# Reading a nanobody interface on a sulfur carrier protein

How does a binder grip a surface that is part polar strand and part greasy patch? The strand offers backbone hydrogen bonds and acidic side chains, while the neighbouring helices and loops offer leucine, phenylalanine and cysteine. This is the problem posed by the molybdopterin synthase sulfur carrier subunit of Macrostomum lignano.

Target sequence: MTAVSVKLRFFAKSKELVGCSEADIALDRDNFATGASLKDQICTLFPCLAQLNGCFVLSVNQEYVHPEDCDISVKSGDELAVIPPISGG

Starting nanobody: QVKLEESGGGSVQTGGSLRLTCAASGRTFSTYDVGWFRQAPGKEREFVSGIDSRSLVTGYADSVKGRFTISRDNAKNTVDLQMNSLKPEDTAIYYCAAWRSGPSFGPPRDNAYWGQGTQVTVSS

Folding the sequences together gives this model.
């Protein structure tokens, strides 16, 4: 099975755009090669996040994932978060 | 086009369970994202739960998380909402809606197809 089921939490602007504080999602393991590819998969599942212009940070189990990070370890049951930048107003 | 019909509403006591079904007519229902919304008297319609067309994403409002489960069966053209541990605050008319622009579970969309609604009443 190539699918990995995780909980994805949304904060601040991402919560407003998605309309809920969390979702259960199935991720394709083929997209775990880099932080950038994982981030792209999230935007494919939630097109409304395109409004953030790529400015959000992902975390996996409360650890930030940088776009250039390689071989991201994500397992079923893990918790991911979409953390957009803090808006000055 | 798609036409939606909700069923499964009714009256239950606090702590009870109900299962709502959103049944669709139309061959393209499997390409739609679907959500459940509810409206209590004097309140605005609010998001309850949603599921994308491919069943890769499910979302829940904070007020129902852990108690409600959304599922879909594209072979039957249905989306179900299993509602457990019901509270008086869950009393509302429940609507299903379908749209294509991806899961965005915020305010009800003007361009969505909507069902007629089904009443859920939870007594103390």
């Amino acid at each position: 099975m190539t699918a990995v089921s995780v909980k994805l939490r949304f904060f601040a602007k991402s919560k407003e755009l998605v309309g809920c504080s969390e979702a259960d999602i199935a991720l394709d393991r083929d997209n775990f090669a880099t932080g950038a590819s994982l981030k792209d998969q999230i935007c494919t599942l939630f097109p409304c996040l395109a409004q953030l212009n790529g400015c959000f940070v992902l975390s996996v189990n409360q650890e930030y994932v940088h776009p250039e990070d390689c071989d991201i370890s994500v397992k079923s049951g893990d918790e991911l978060a979409v953390i957009p930048p803090i808006s000055g107003g | 086009q798609v036409k939606l019909e909700e069923s499964g509403g009714g009256s239950v006591q606090t702590g009870g369970s109900l299962r709502l079904t959103c049944a669709a007519s139309g061959r393209t229902f499997s390409t739609y994202d679907v959500g459940w919304f509810r409206q209590a008297p004097g309140k605005e319609r609010e998001f309850v739960s949603g599921i994308d067309s491919r069943s890769l994403v499910t979302g829940y409002a904070d007020s129902v998380k852990g108690r409600f489960t959304i599922s879909r069966d594209n072979a039957k053209n249905t989306v179900d909402l299993q509602m457990n541990s019901l509270k008086p605050e869950d009393t509302a008319i429940y609507y299903c809606a379908a749209w294509r622009s991806g899961p965005s579970f915020g305010p009800p969309r003007d361009n969505a197809y909507w069902g007629q609604g089904t009443q859920v009443t939870v007594s103390s």

All structures here are modelled, and every binding outcome is a prediction, not a measurement. Numbering runs sequentially along each chain, without an antibody scheme.

Initially, the binder's CDR2 loop lies along the target strand, its CDR3 loop meets the helices and adjoining loops, and its framework residues Asp62 and Lys65 reach target Ser21 and Glu22. Each mutant is built from and compared with the parent sequence, meaning the best design so far.

## Gly59Ser and Pro103Arg

Q: Would this mutant be predicted to bind better or worse than the parent sequence?

A: Far worse. In the parent, CDR2 Gly59 grazes target Cys20, Glu22 and Ala23, and CDR3 Pro103 rests on target Leu45 and Phe46. The mutant has no reliable pose. Crowding at 59 or charge at 103 could be responsible.

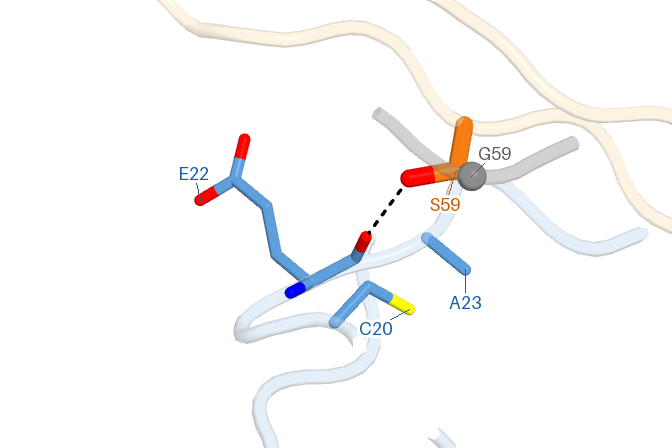
Gly59Ser near target Cys20, Glu22 and Ala23, with the old side chain gray, the new one orange and target residues blue. Only one of the repeated predictions is pictured each time, with dashes for its possible hydrogen bonds; the text follows the consensus of the predictions, so the two can differ.

## Leu56Val and Pro103Leu

Q: How do these substitutions affect the modelled complex?

A: They greatly destabilise it. CDR2 Leu56 normally shares a backbone hydrogen bond with target Ala26 and, like Pro103, touches target Leu45. Both replacements are hydrophobic, yet no dependable pose emerges, suggesting that shape matters too.

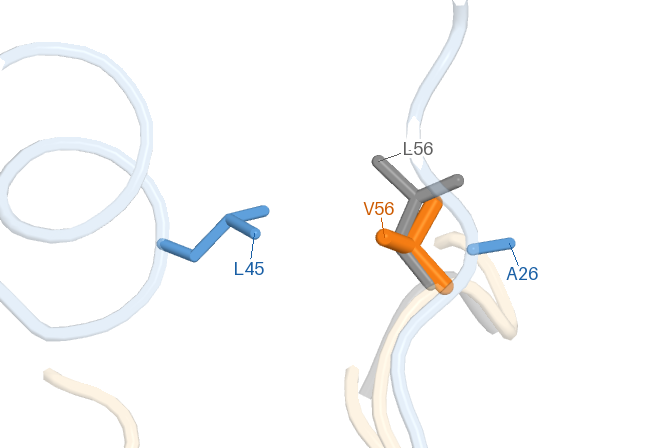
Leu56Val beside target Ala26 and Leu45.

## Pro103Tyr and Ser104Phe

Q: For predicted binding, is this an upgrade or a downgrade?

A: A large downgrade. Next to Pro103, binder Ser104 hydrogen-bonds to the target's Leu17 backbone and sits against Cys48. Two aromatic rings may overfill this space, and phenylalanine lacks serine's hydroxyl, but the mutant's placement is too uncertain to tell.

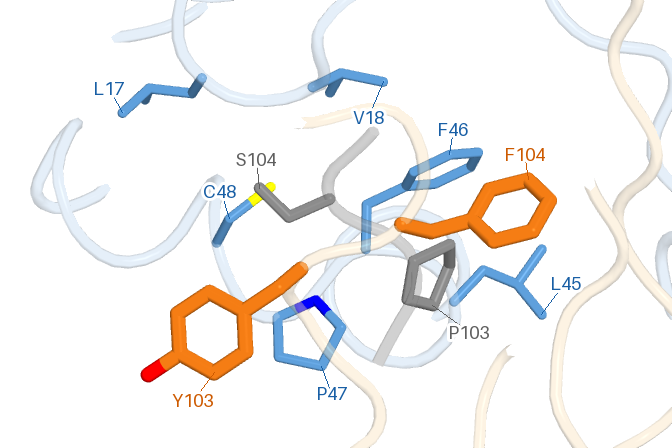
Pro103Tyr and Ser104Phe among target Leu17, Leu45, Phe46 and Cys48.

## Thr58Arg

Q: Is this mutant expected to bind more tightly or more loosely?

A: More tightly. Both residues at this CDR2 position make the same backbone hydrogen bond with target Asp24, so the contacts leave the gain unexplained. A positive charge may suit the acidic strand, although no new salt bridge appears. Arg58 joins the parent sequence.

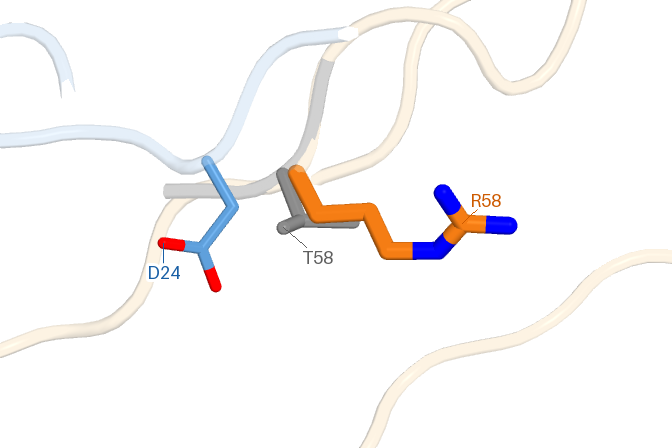
Thr58Arg beside target Asp24.

## Arg58Tyr

Q: Does this substitution help or hurt predicted binding?

A: It hurts badly. The parent's backbone bond to target Asp24 could in principle form with tyrosine, but the mutant finds no convincing pose. A rigid ring may fit less easily than small threonine or flexible arginine.

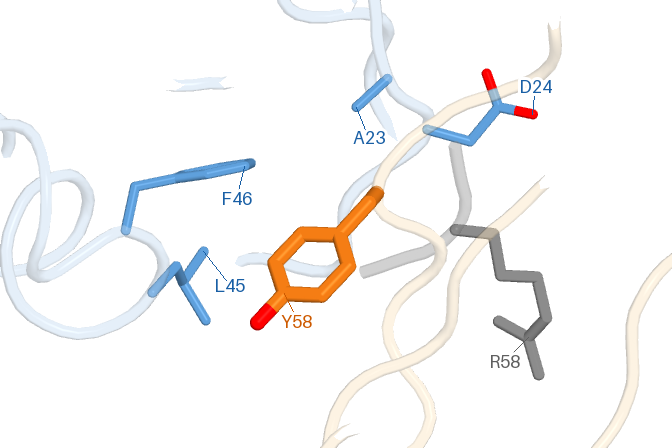
Arg58Tyr overlaid on the parent pose, near target Ala23, Asp24, Leu45 and Phe46.

## Gly102Ser

Q: Should this mutant bind better or worse, according to the model?

A: Much worse. CDR3 Gly102 only brushes target Pro47, whereas serine packs against it. However, binder Pro103 loses target Leu45 and Phe46, and binder Lys65 comes near the like-charged target Arg9. One added contact seems to come at the price of a disturbed fit elsewhere.

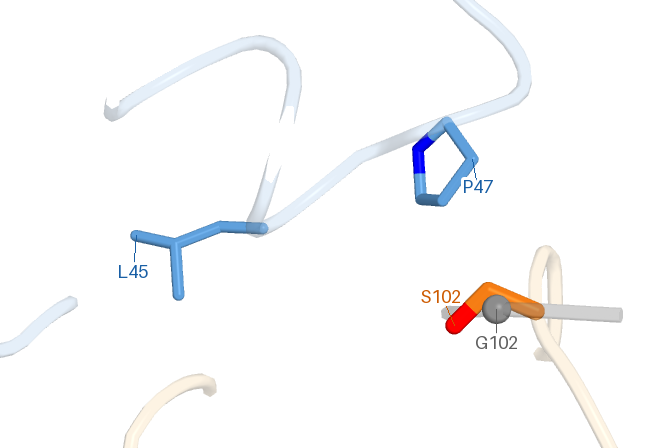
Gly102Ser near target Leu45 and Pro47.

## Phe105His

Q: What happens to the computed bound state?

A: It is strongly destabilised. CDR3 Phe105 makes a backbone hydrogen bond with target Val18 and leans on Cys20. Histidine yields no trustworthy pose, perhaps because its smaller, more polar ring covers this nonpolar surface poorly.

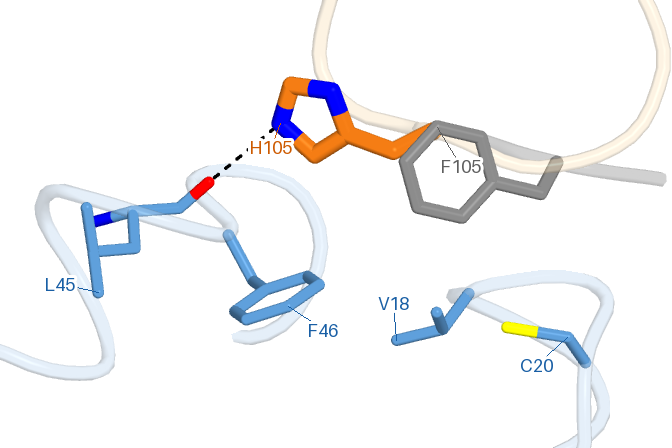
Phe105His near target Val18, Cys20, Leu45 and Phe46.

## Pro108Leu

Q: Is this a predicted upgrade or downgrade?

A: An upgrade. Neither residue at this CDR3 position holds a lasting contact with the target, but the binder's framework Phe47 now meets target Cys20. The effect is probably indirect, with the loop settling differently once freed from proline's ring. Leu108 is carried forward.

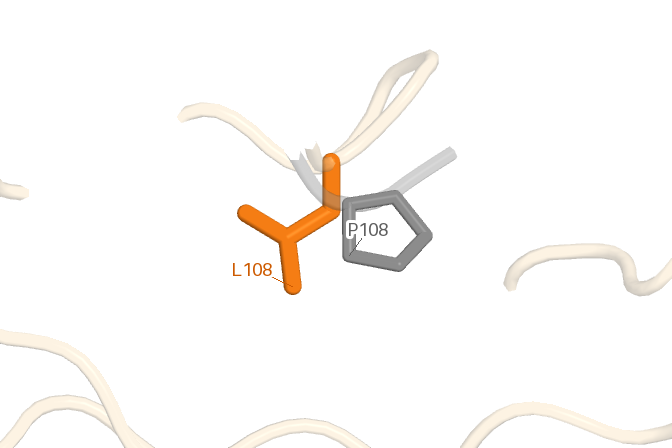
Pro108Leu, with no target residue near enough to draw.

## Ser101Gly and Phe105Tyr

Q: Does the model suggest a tighter or a looser grip?

A: A tighter one. CDR3 position 101 skims target Pro47 both before and after. Tyr105 keeps the backbone bond to target Val18 and extends its packing from Cys20 alone to Val18, Gly19 and Cys20. That coverage may help, as may glycine's flexibility, and neither is tested alone. Both enter the parent sequence.

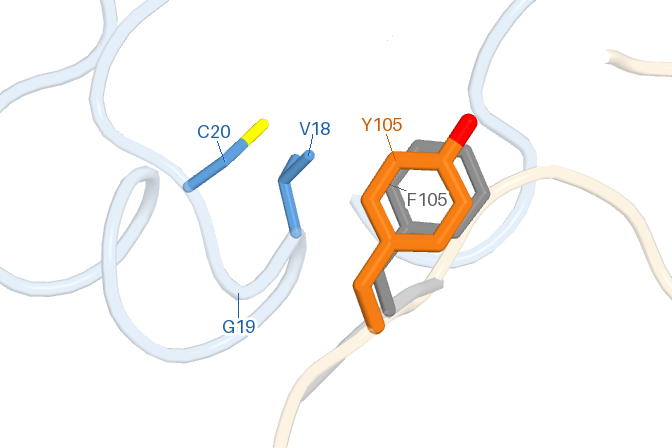
Phe105Tyr against target Val18, Gly19 and Cys20.

## Pro103Ser and Tyr105Thr

Q: Is this pair predicted to help or hurt?

A: It hurts severely. In the current parent, Pro103 packs on target Phe46 only, and Tyr105 covers target Val18 to Cys20. Two small polar replacements plausibly remove too much nonpolar surface, though no settled pose is available to separate their effects.

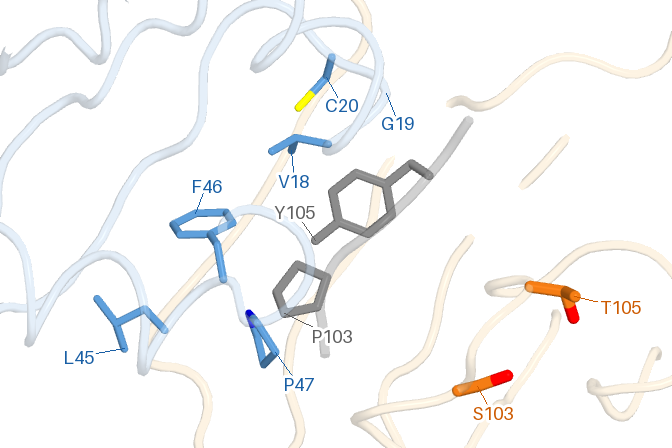
Pro103Ser and Tyr105Thr overlaid on the parent pose, near target Val18, Cys20 and Phe46.

## Leu56Val

Q: On its own, does this substitution make predicted binding better or worse?

A: Far worse. Leu56 bonds to the backbone of target Ala26 while reaching Leu45, and valine gives no credible pose. Being shorter and branched nearer the backbone, it may be unable to do both.

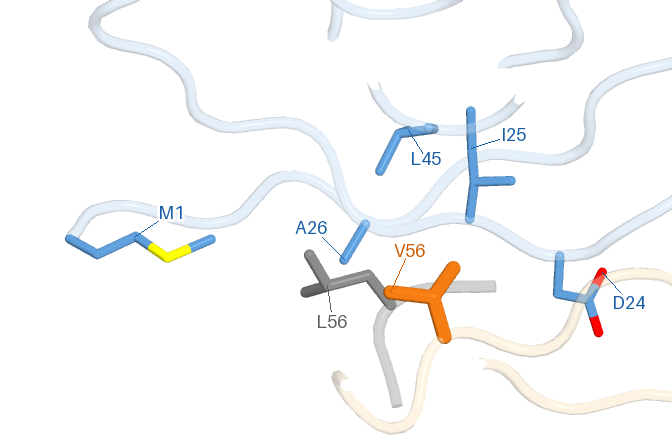
Leu56Val overlaid on the parent pose, near target Ile25, Ala26 and Leu45.

## Leu56Ile

Q: How does the modelled bound state respond?

A: It is markedly destabilised. Isoleucine matches leucine in size and greasiness, yet the parent's arrangement against target Ala26 and Leu45 is not reliably recovered. Like valine, it branches at the beta carbon, which points to shape as the likely problem.

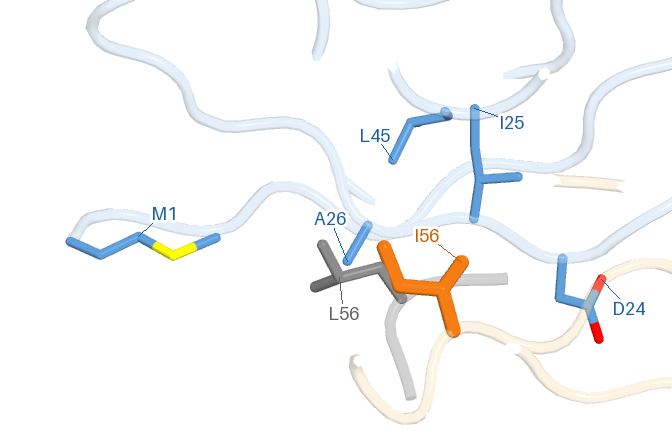
Leu56Ile overlaid on the parent pose, near target Ile25, Ala26 and Leu45.

## Val57Trp

Q: Is this mutant a computed upgrade or downgrade?

A: A steep downgrade. CDR2 Val57 nestles among target Ile25, Leu45 and Phe46, where strand and helix meet. Tryptophan leaves the binder without a clear pose, probably because it is too bulky for that niche.

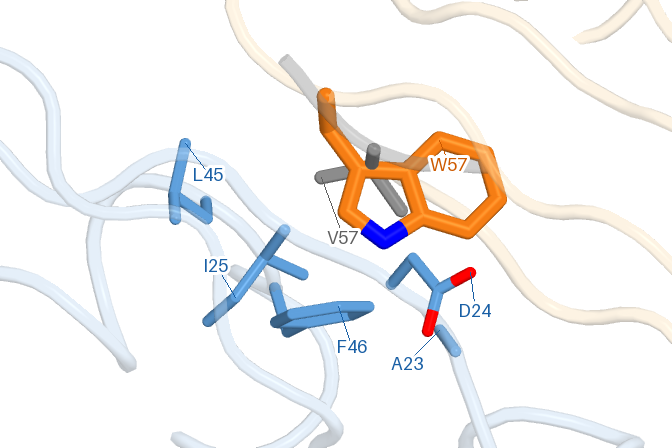
Val57Trp among target Ile25, Leu45 and Phe46.

## Pro103Arg

Q: Is tighter or looser binding expected from this substitution alone?

A: Much looser. Proline touches target Phe46, while arginine packs on both Leu45 and Phe46 and hydrogen-bonds to the backbones of Thr44 and Leu45. These added contacts do not explain the loss. Proline's ring may hold CDR3 in a useful shape, which would fit every substitution tried here.

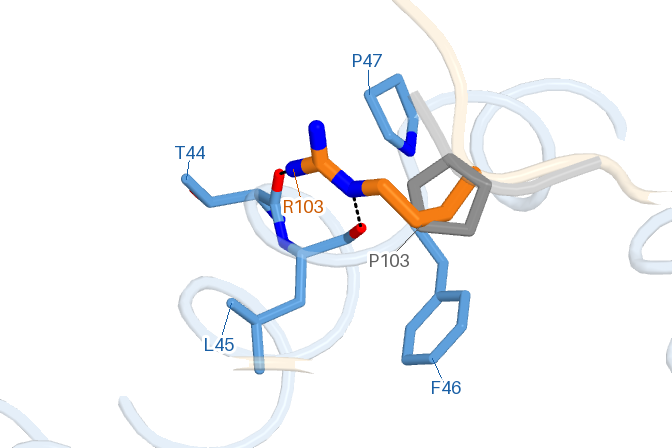
Pro103Arg near target Thr44, Leu45, Phe46 and Pro47.

## Leu56Val and Ser104Phe

Q: Do these substitutions help or hurt in the prediction?

A: They hurt greatly. Leu56 normally engages target Ala26 and Leu45, and Ser104 engages target Leu17 and Cys48, but the mutant cannot be placed with confidence. Leu56Val is already damaging alone, so this says little about Ser104Phe.

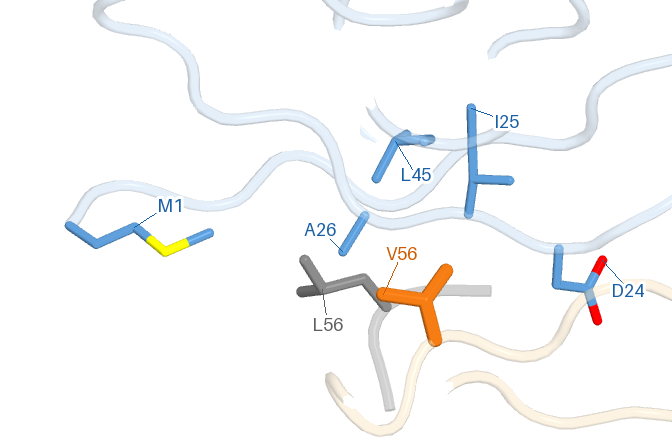
Leu56Val overlaid on the parent pose, near target Asp24, Ala26 and Leu45.

## Leu56Lys

Q: Is this mutant modelled to bind better or worse?

A: Far worse, with no secure pose. Lysine avoids beta branching, but swaps the nonpolar tip that meets target Leu45 for a charge. Together with valine and isoleucine, this suggests that position 56 needs both leucine's shape and its hydrophobicity.

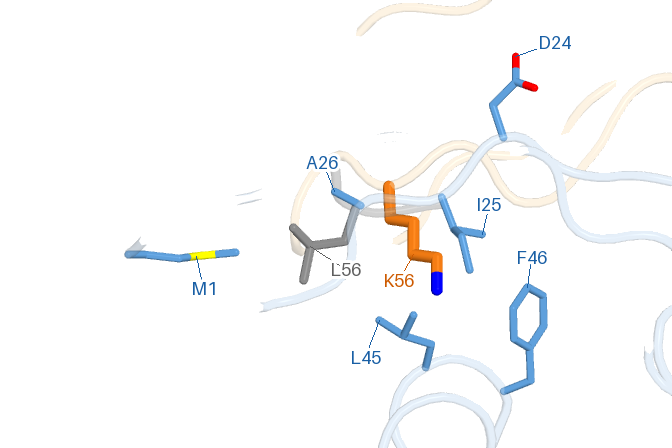
Leu56Lys overlaid on the parent pose, near target Ala26, Leu45 and Phe46.

## The resulting design

The best design carries Thr58Arg, Ser101Gly, Phe105Tyr and Pro108Leu. It is predicted to bind far better than the starting nanobody, with a confidently modelled interface.

Final sequence: QVKLEESGGGSVQTGGSLRLTCAASGRTFSTYDVGWFRQAPGKEREFVSGIDSRSLVRGYADSVKGRFTISRDNAKNTVDLQMNSLKPEDTAIYYCAAWRGGPSYGPLRDNAYWGQGTQVTVSS

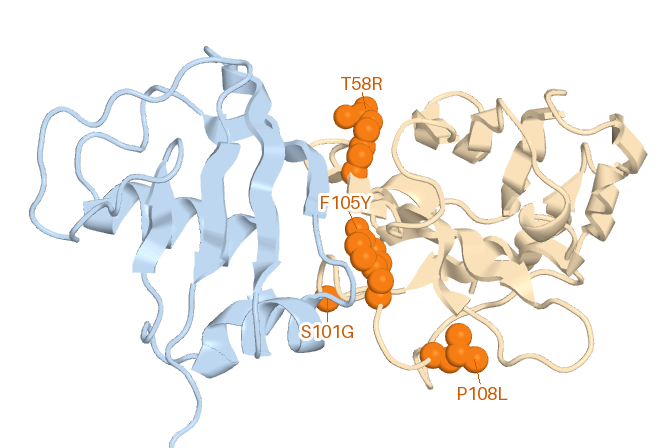
The whole final complex, with the target pale blue, the binder pale orange and side chains that differ from the start as orange spheres.

## What this target wants from a binder

Along the target strand, the predictions favor backbone pairing from binder positions 56 and 58 to Ala26 and Asp24. They prefer leucine at 56, a compact valine at 57 against target Ile25, Leu45 and Phe46, and arginine at 58. In the framework, Asp62 hydrogen-bonds to target Ser21, Lys65 forms a salt bridge with Glu22, and Phe47 touches Cys20, though none of these three is varied.

In CDR3, the predictions favor glycine at 102, proline at 103 against target Phe46, and a six-membered aromatic ring at 105 over target Val18 to Cys20, with Tyr105 and Gly101 the best combination tried. Leucine at 108 appears to help indirectly. Ser104 supplies a hydrogen bond to target Leu17, but is never changed alone.

The predictions disfavor beta branching or lysine at 56, bulky rings at 57 and 58, and histidine at 105. They also warn against chasing contacts, since Ser102 and Arg103 each touch more of the target yet are expected to bind much more weakly.